This site poses a problem of mixed chemistry. On the target, an exosome protein from Euryarchaeota, the strands expose aromatic and aliphatic side chains among polar and charged ones, and an acidic loop lies nearby. A binder must cover the greasy parts without stranding polar groups.

Target: MNPFGIAWIQIETFSHATEDIEKVKSLLSKFFSFEVTYNINKTYGHFGNEINIVTVELSRNKEIKDFISNFISIIDKAHVLETLERRLDEDGILFVRMNKERVYNDDFTIDDNGDILISMKFVTYPKSREKVIENGKLLFSN

Starting nanobody: QVQLVESGGGLVQAGGSLRLSCAASGSSLERYKAGWYRQAPGKQRELVAAILSEDLRGYADSVKGRFTLSRDNAKNTVYLQMNSLKPEDTAVYYCNVIAGHRYWGQGTQVTVSS

Co-folded model of the target and the binder:
């Protein structure tokens, strides 16, 4: 187990047909200090417009550790702390959203209506919501 | 742990309609990217429809305009309304949730006869 008690991390967004997919990958790369695998699924909106779903999944302890080190250095930790309990579901998954346009401009402000979804799964043994909340507080208090 | 239960499949004639349901337990679908995949015999599993945001749904080219994806957060359920069904839509339909790992339901059979 990594020192954060996190089992996996997922980051996902989507790309409209007029958007350069490589630019979206470049945008997501701002969250990583290492090379990642991009999973791309092509879809179409209600009006037939092309939409690509771009996803990165991390499950290796080294990658999770490196991601978290970068993440806590760029996110508004005070905002996460203020909203922590409502961002953690009963399964111990923390959700944070950001706006793609803002991230293009190196603005990592949390935006609950944003099109970037960052998810991370906290685990404790035995399972305890209180312990998950404590681990989240410790993570975002530094 | 997310558990997914699909229902609503069956036998229907070409041109007909079916509504598939996917009820989730163990976690809220509101926070997860949820969607539908299908697999016909001898073919790879393919994406049918997915929730991309609160107001945005993505559909495979083969089903756009005929299928509609919706979510009822109060019931923690995702629906796939399938209209104007064709024999080519015959497959096992799987609900899935993507949350770092991909979770699948058992699937529900849809058979469209000519």

All complexes here are computer models, and all binding outcomes are predictions drawn from them. Numbering runs sequentially along each chain, not by an antibody scheme. Mutations are always in the binder and are made on the running best, initially the starting nanobody.

## Mutant 1

Problem: Lys33 (CDR1) grazes target Glu12 and Ile53, and Gly58 (CDR2) grazes target Thr43 and Tyr44. What does Lys33His/Gly58Lys do?

Solution: The mutant is a poorer predicted binder, with no reliable pose. Lysine may not fit where glycine sat, though either mutation could be responsible.

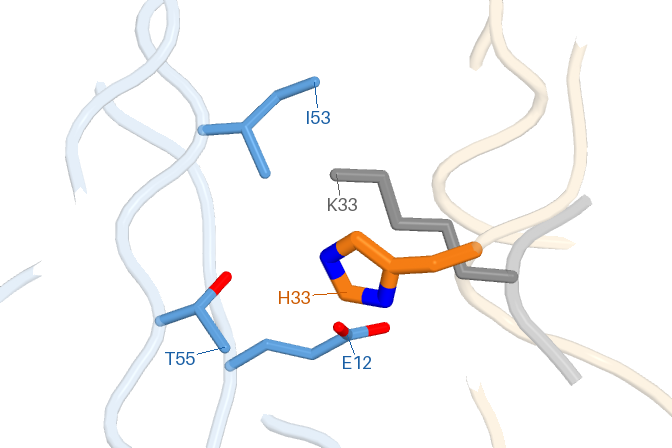
Lys33His overlaid on the earlier pose near target Glu12 and Ile53, with the old side chain gray, the new orange and target residues blue. Each close-up shows one of several predicted models, with close polar atoms joined by dashes; the text goes by what most predictions agree on, which may be fewer bonds.

## Mutant 2

Problem: Tyr32 (CDR1) hydrogen-bonds to target Asp89 and rests on target Phe95. Tyr59 (CDR2) pairs backbones with target Tyr44. How does Tyr32Glu/Tyr59Ile fare?

Solution: It is a poorer predicted binder, and its placement is uncertain. Glutamate might be repelled by the acidic loop.

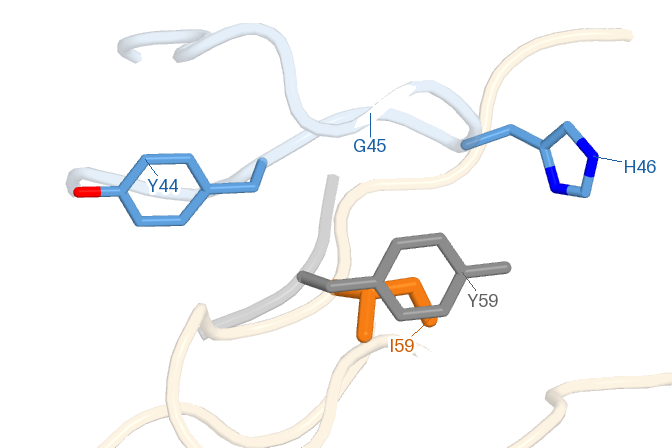
Tyr59Ile beside target Tyr44, Gly45 and His46.

## Mutant 3

Problem: Ser53 (CDR2) brushes target Phe14, and Gly100 (CDR3) brushes target Trp8 and Gln10. What follows from Ser53Thr/Gly100His?

Solution: This better predicted binder becomes the running best. Thr53 packs against target Phe14, plausibly through its added methyl, while His100 only skims target Gln10 and Glu57. Binder Val2 gains a backbone hydrogen bond to target Asp91, and Lys33 meets target Leu117.

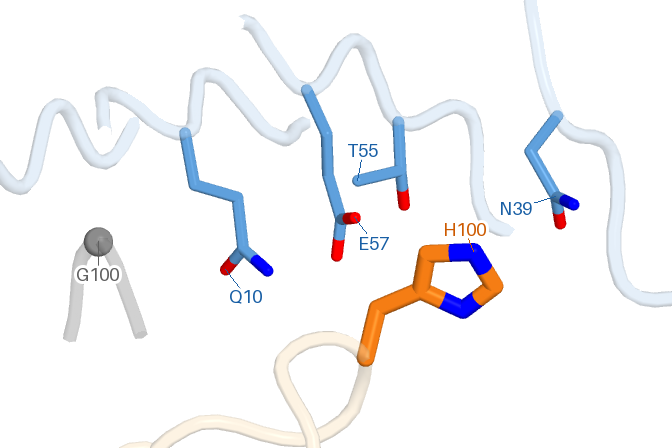
Gly100His near target Gln10 and Glu57, with the old binder overlaid on the new pose.

## Mutant 4

Problem: Gly26 (CDR1) hardly reaches target Glu90, while Leu52 (CDR2) nestles against target Phe14, Ile51 and Ile53. What does Gly26Leu/Leu52Phe do?

Solution: The result is a poorer predicted binder without a dependable pose. A rigid ring may be too bulky at 52, but the two effects are inseparable.

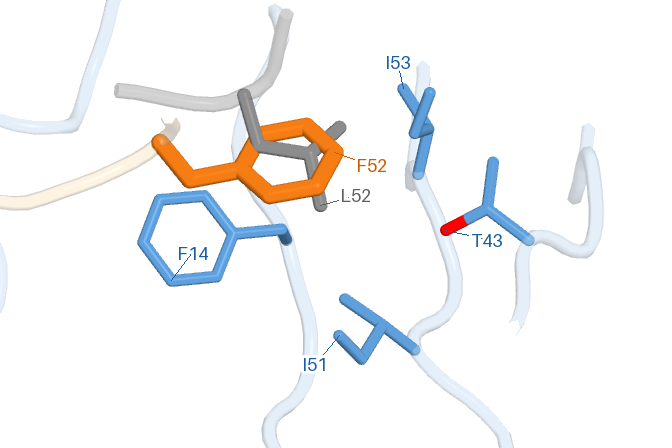
Leu52Phe near target Phe14, Ile51 and Ile53.

## Mutant 5

Problem: In CDR1, Leu29 makes no lasting target contact and Glu30 just grazes target Arg97. How does Leu29Ile/Glu30Asn compare?

Solution: It is about an equally good predicted binder and is not kept. Neither new residue steadily touches the target, which probably explains the indifference.

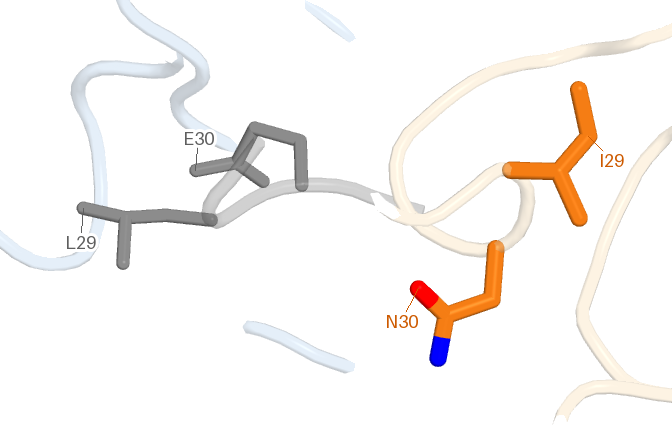
Leu29Ile/Glu30Asn, with the old binder overlaid on the new pose and no target residue close enough to draw.

## Mutant 6

Problem: Lys33 now lies against target Glu12 and Leu117, forming a salt bridge with the former. What happens with Lys33Met?

Solution: The mutant is a better predicted binder and is carried forward. Met33 keeps both neighbors and adds target Phe14, while binder His100 gains a hydrogen bond to target Ser119. Flexible nonpolar packing apparently outweighs the salt bridge.

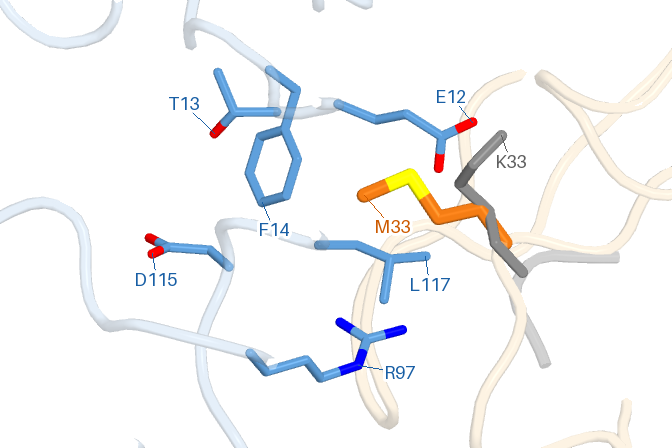
Lys33Met among target Glu12, Phe14 and Leu117.

## Mutant 7

Problem: Ser27 (CDR1) skims target Asp89, Leu52 covers the target's Phe14 patch, and Tyr59 pairs with target Tyr44. What does Ser27Leu/Leu52Asn/Tyr59Ile do?

Solution: It is a much poorer predicted binder, with no trustworthy pose. A polar amide on a greasy patch is one likely cost among the three mutations.

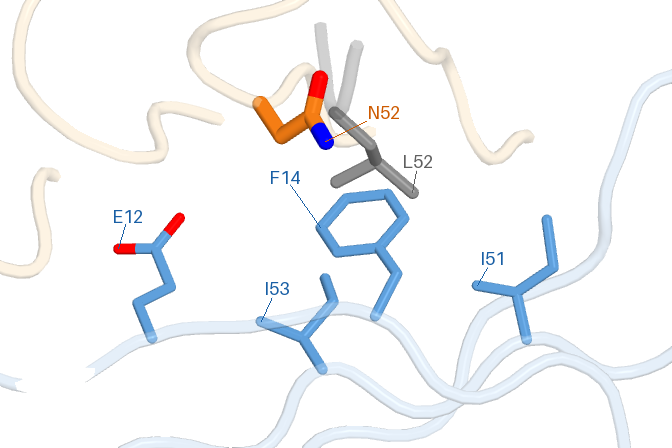
Leu52Asn near target Phe14, Ile51 and Ile53.

## Mutant 8

Problem: Arg31 (CDR1) hydrogen-bonds to the backbone of target Arg86, packs on target Phe95 and makes a backbone hydrogen bond with target Arg97. Leu52 and Leu56 (CDR2) share target Phe14 and Ile51. How does Arg31Ser/Leu52Ala/Leu56Tyr fare?

Solution: This is a far poorer predicted binder that finds no convincing pose. Shortening residues 31 and 52 probably strips contacts from two regions at once.

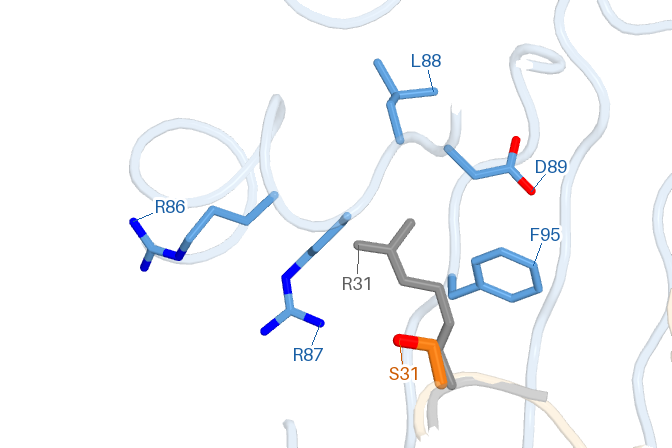
Arg31Ser near target Arg86, Arg87 and Phe95.

## Mutant 9

Problem: Tyr32 touches target Asp89 and Phe95, and Leu52 touches target Phe14, Ile51 and Ile53. What comes of Tyr32Arg/Leu52Ile?

Solution: A far better predicted binder emerges as the new running best. Arg32 stays on target Phe95 and hydrogen-bonds to target Gln10, while Ile52 keeps leucine's partners. Binder Ser27 and His100 gain hydrogen bonds to target Asp89 and Glu57 respectively, though the binder's N-terminus loses contacts. Arginine's long stem and polar tip may suit this mixed surface, but neither mutation is tested alone.

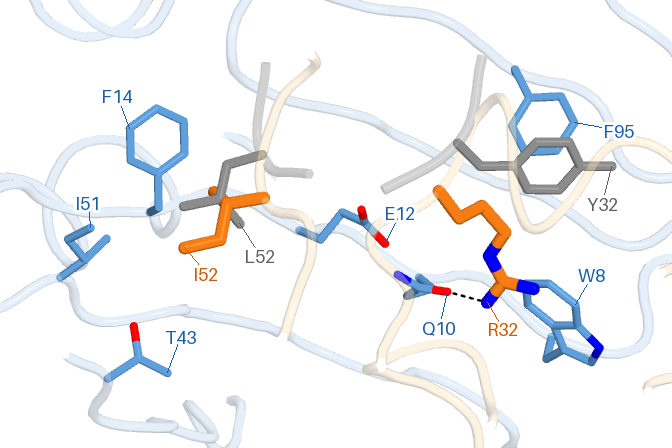
Tyr32Arg/Leu52Ile with target Gln10, Phe14, Ile51 and Phe95.

## Mutant 10

Problem: Gly58 lies lightly against target Thr43 and Tyr44. What does Gly58Arg do?

Solution: It makes a much poorer predicted binder. Arg58 reaches target Phe14 and His16, the pose shifts, and binder Ile52 loses target Ile51. There seems to be little room for a side chain at the original location.

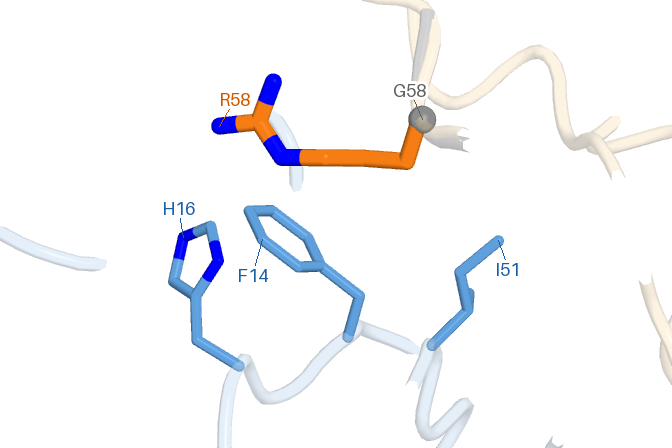
Gly58Arg near target Phe14 and His16, with the old binder overlaid on the new pose.

## Mutant 11

Problem: In CDR3, Ala99 packs on target Gln10 and Thr55, His101 has no steady partner, and Arg102 grazes target Trp8 and Ser59. How does Ala99Trp/His101Ser/Arg102Gly compare?

Solution: It is a better predicted binder, and all three mutations are kept. Trp99 packs against target Trp8, Ser101 hydrogen-bonds to target Glu57 through backbone and side chain, and Gly102 makes no steady contact. Binder Ile98 adds a backbone hydrogen bond to target Gln10, while His100 trades its side-chain bond with target Glu57 for packing on target Asn39. Aromatic contact and hydroxyl bonding may both contribute.

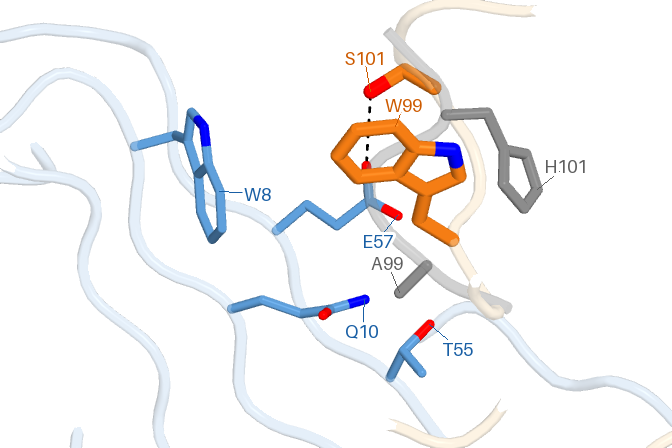
Ala99Trp and His101Ser near target Trp8 and Glu57.

## Mutant 12

Problem: Leu56 rests on target Phe14 and Ile51, and Tyr59 pairs backbones with target Tyr44. What follows from Leu56Phe/Tyr59Leu?

Solution: The mutant is a far poorer predicted binder. Leu59 preserves the pairing, but Phe56 exchanges target Ile51 for His16, and binder His100 loses its backbone bond to target Glu57. Leucine's shape may fit better at 56.

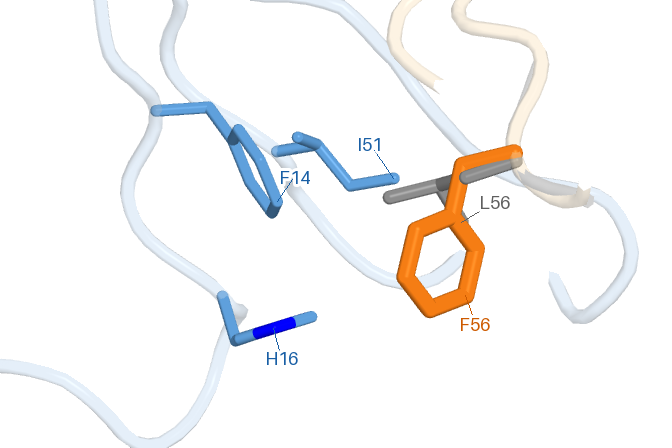
Leu56Phe near target Phe14, His16 and Ile51.

## Mutant 13

Problem: Leu56 spans target Phe14 and Ile51, while Gly58 skims target Thr43 and Tyr44. What does Leu56Ile/Gly58Ala do?

Solution: This yields a much poorer predicted binder. Ile56 retains only target Phe14, and Ala58 presses on target Thr43. Binder Arg32 loses target Leu117, and Met33 loses target Phe14 and its backbone bond to target Glu12. Small shape changes in CDR2 may unseat CDR1.

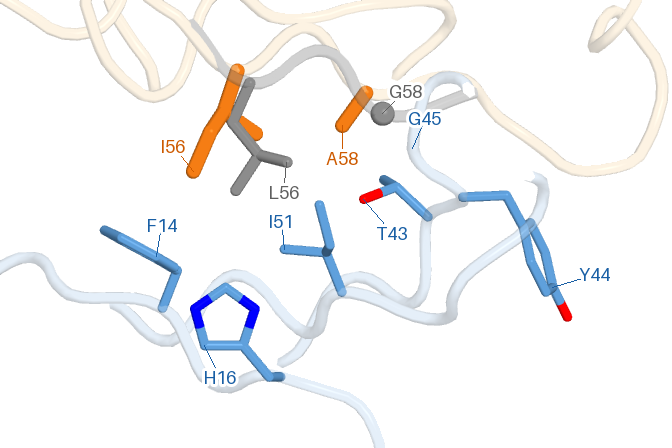
Leu56Ile/Gly58Ala near target Phe14, Thr43 and Ile51.

## Mutant 14

Problem: Arg31 engages target Arg86, Phe95 and Arg97, and Ser101 hydrogen-bonds to target Glu57. How does Arg31Leu/Ser101Ile fare?

Solution: It is a far poorer predicted binder. Leu31 only brushes target Phe95 and Arg97, Ile101 merely packs on target Glu57, and binder Arg32 loses its bond to target Gln10. Neither new side chain can hydrogen-bond, a likely cost despite added contacts from binder Trp99.

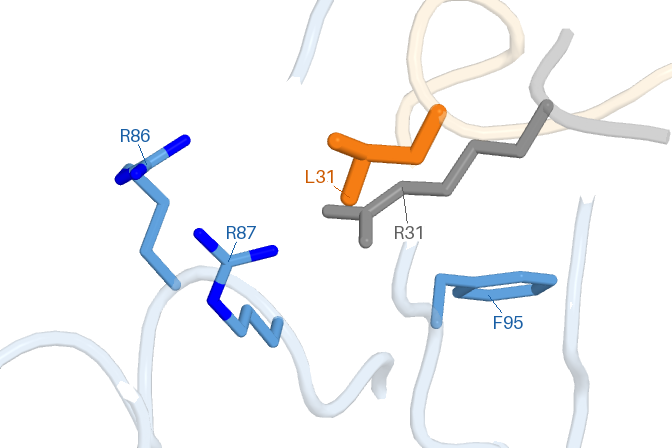
Arg31Leu near target Arg86, Arg87 and Phe95.

## Mutant 15

Problem: Arg32 now packs on target Trp8, Phe95 and Leu117 and bonds to target Gln10. Leu56 covers target Phe14 and Ile51, and Tyr59 pairs with target Tyr44. What does Arg32Ile/Leu56Tyr/Tyr59Trp do?

Solution: The outcome is a much poorer predicted binder. Ile32 keeps only target Phe95, Tyr56 swaps target Ile51 for His16, and binder Met33 loses contacts. Trp59 holds the pairing and adds target Gly45. Lost reach at 32 and a misfitting ring at 56 are plausible causes.

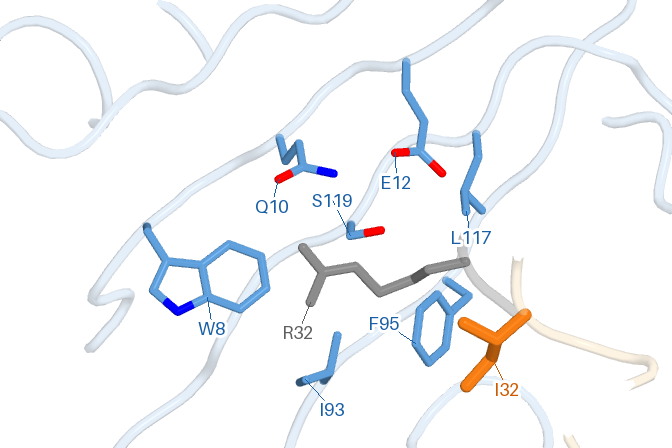
Arg32Ile among target Trp8, Gln10, Phe95 and Leu117.

## The overall best

Mutant 11 is the overall best, a far better predicted binder than the start, with a confidently modeled interface. It carries Tyr32Arg/Lys33Met/Leu52Ile/Ser53Thr/Ala99Trp/Gly100His/His101Ser/Arg102Gly.

Final sequence: QVQLVESGGGLVQAGGSLRLSCAASGSSLERRMAGWYRQAPGKQRELVAAIITEDLRGYADSVKGRFTLSRDNAKNTVYLQMNSLKPEDTAVYYCNVIWHSGYWGQGTQVTVSS

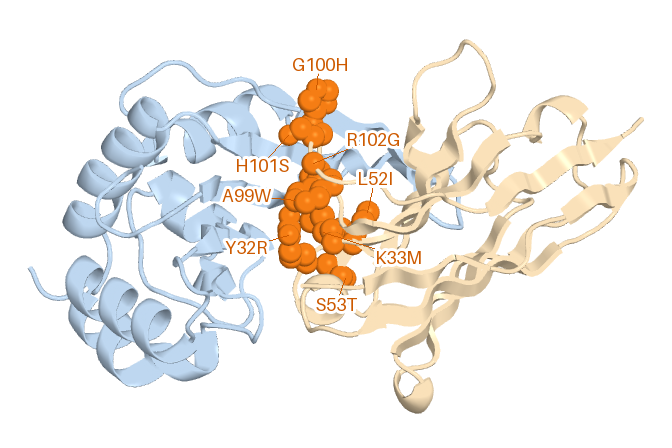
The final complex, with the target pale blue, the binder pale orange and changed side chains as orange spheres.

## What this target wants

The predictions favor nonpolar cover for the target's Phe14, Ile51 and Ile53 patch, supplied by binder Met33, Ile52 and Leu56, with Thr53 alongside. Around target Phe95, they favor long side chains that both pack and hydrogen-bond, as binder Arg31 and Arg32 do. In CDR3, they favor an aromatic at 99 against target Trp8 and a small donor at 101 for target Glu57. Binder Gly58 is best left small beside the backbone pairing of binder Tyr59 with target Tyr44.

The models discourage side chains at binder position 58, rings at 52 or 56, polar or tiny residues at 52, and replacing either CDR1 arginine with something short or purely greasy. Most of these preferences come from combined mutations, and only Lys33Met and Gly58Arg are tested alone.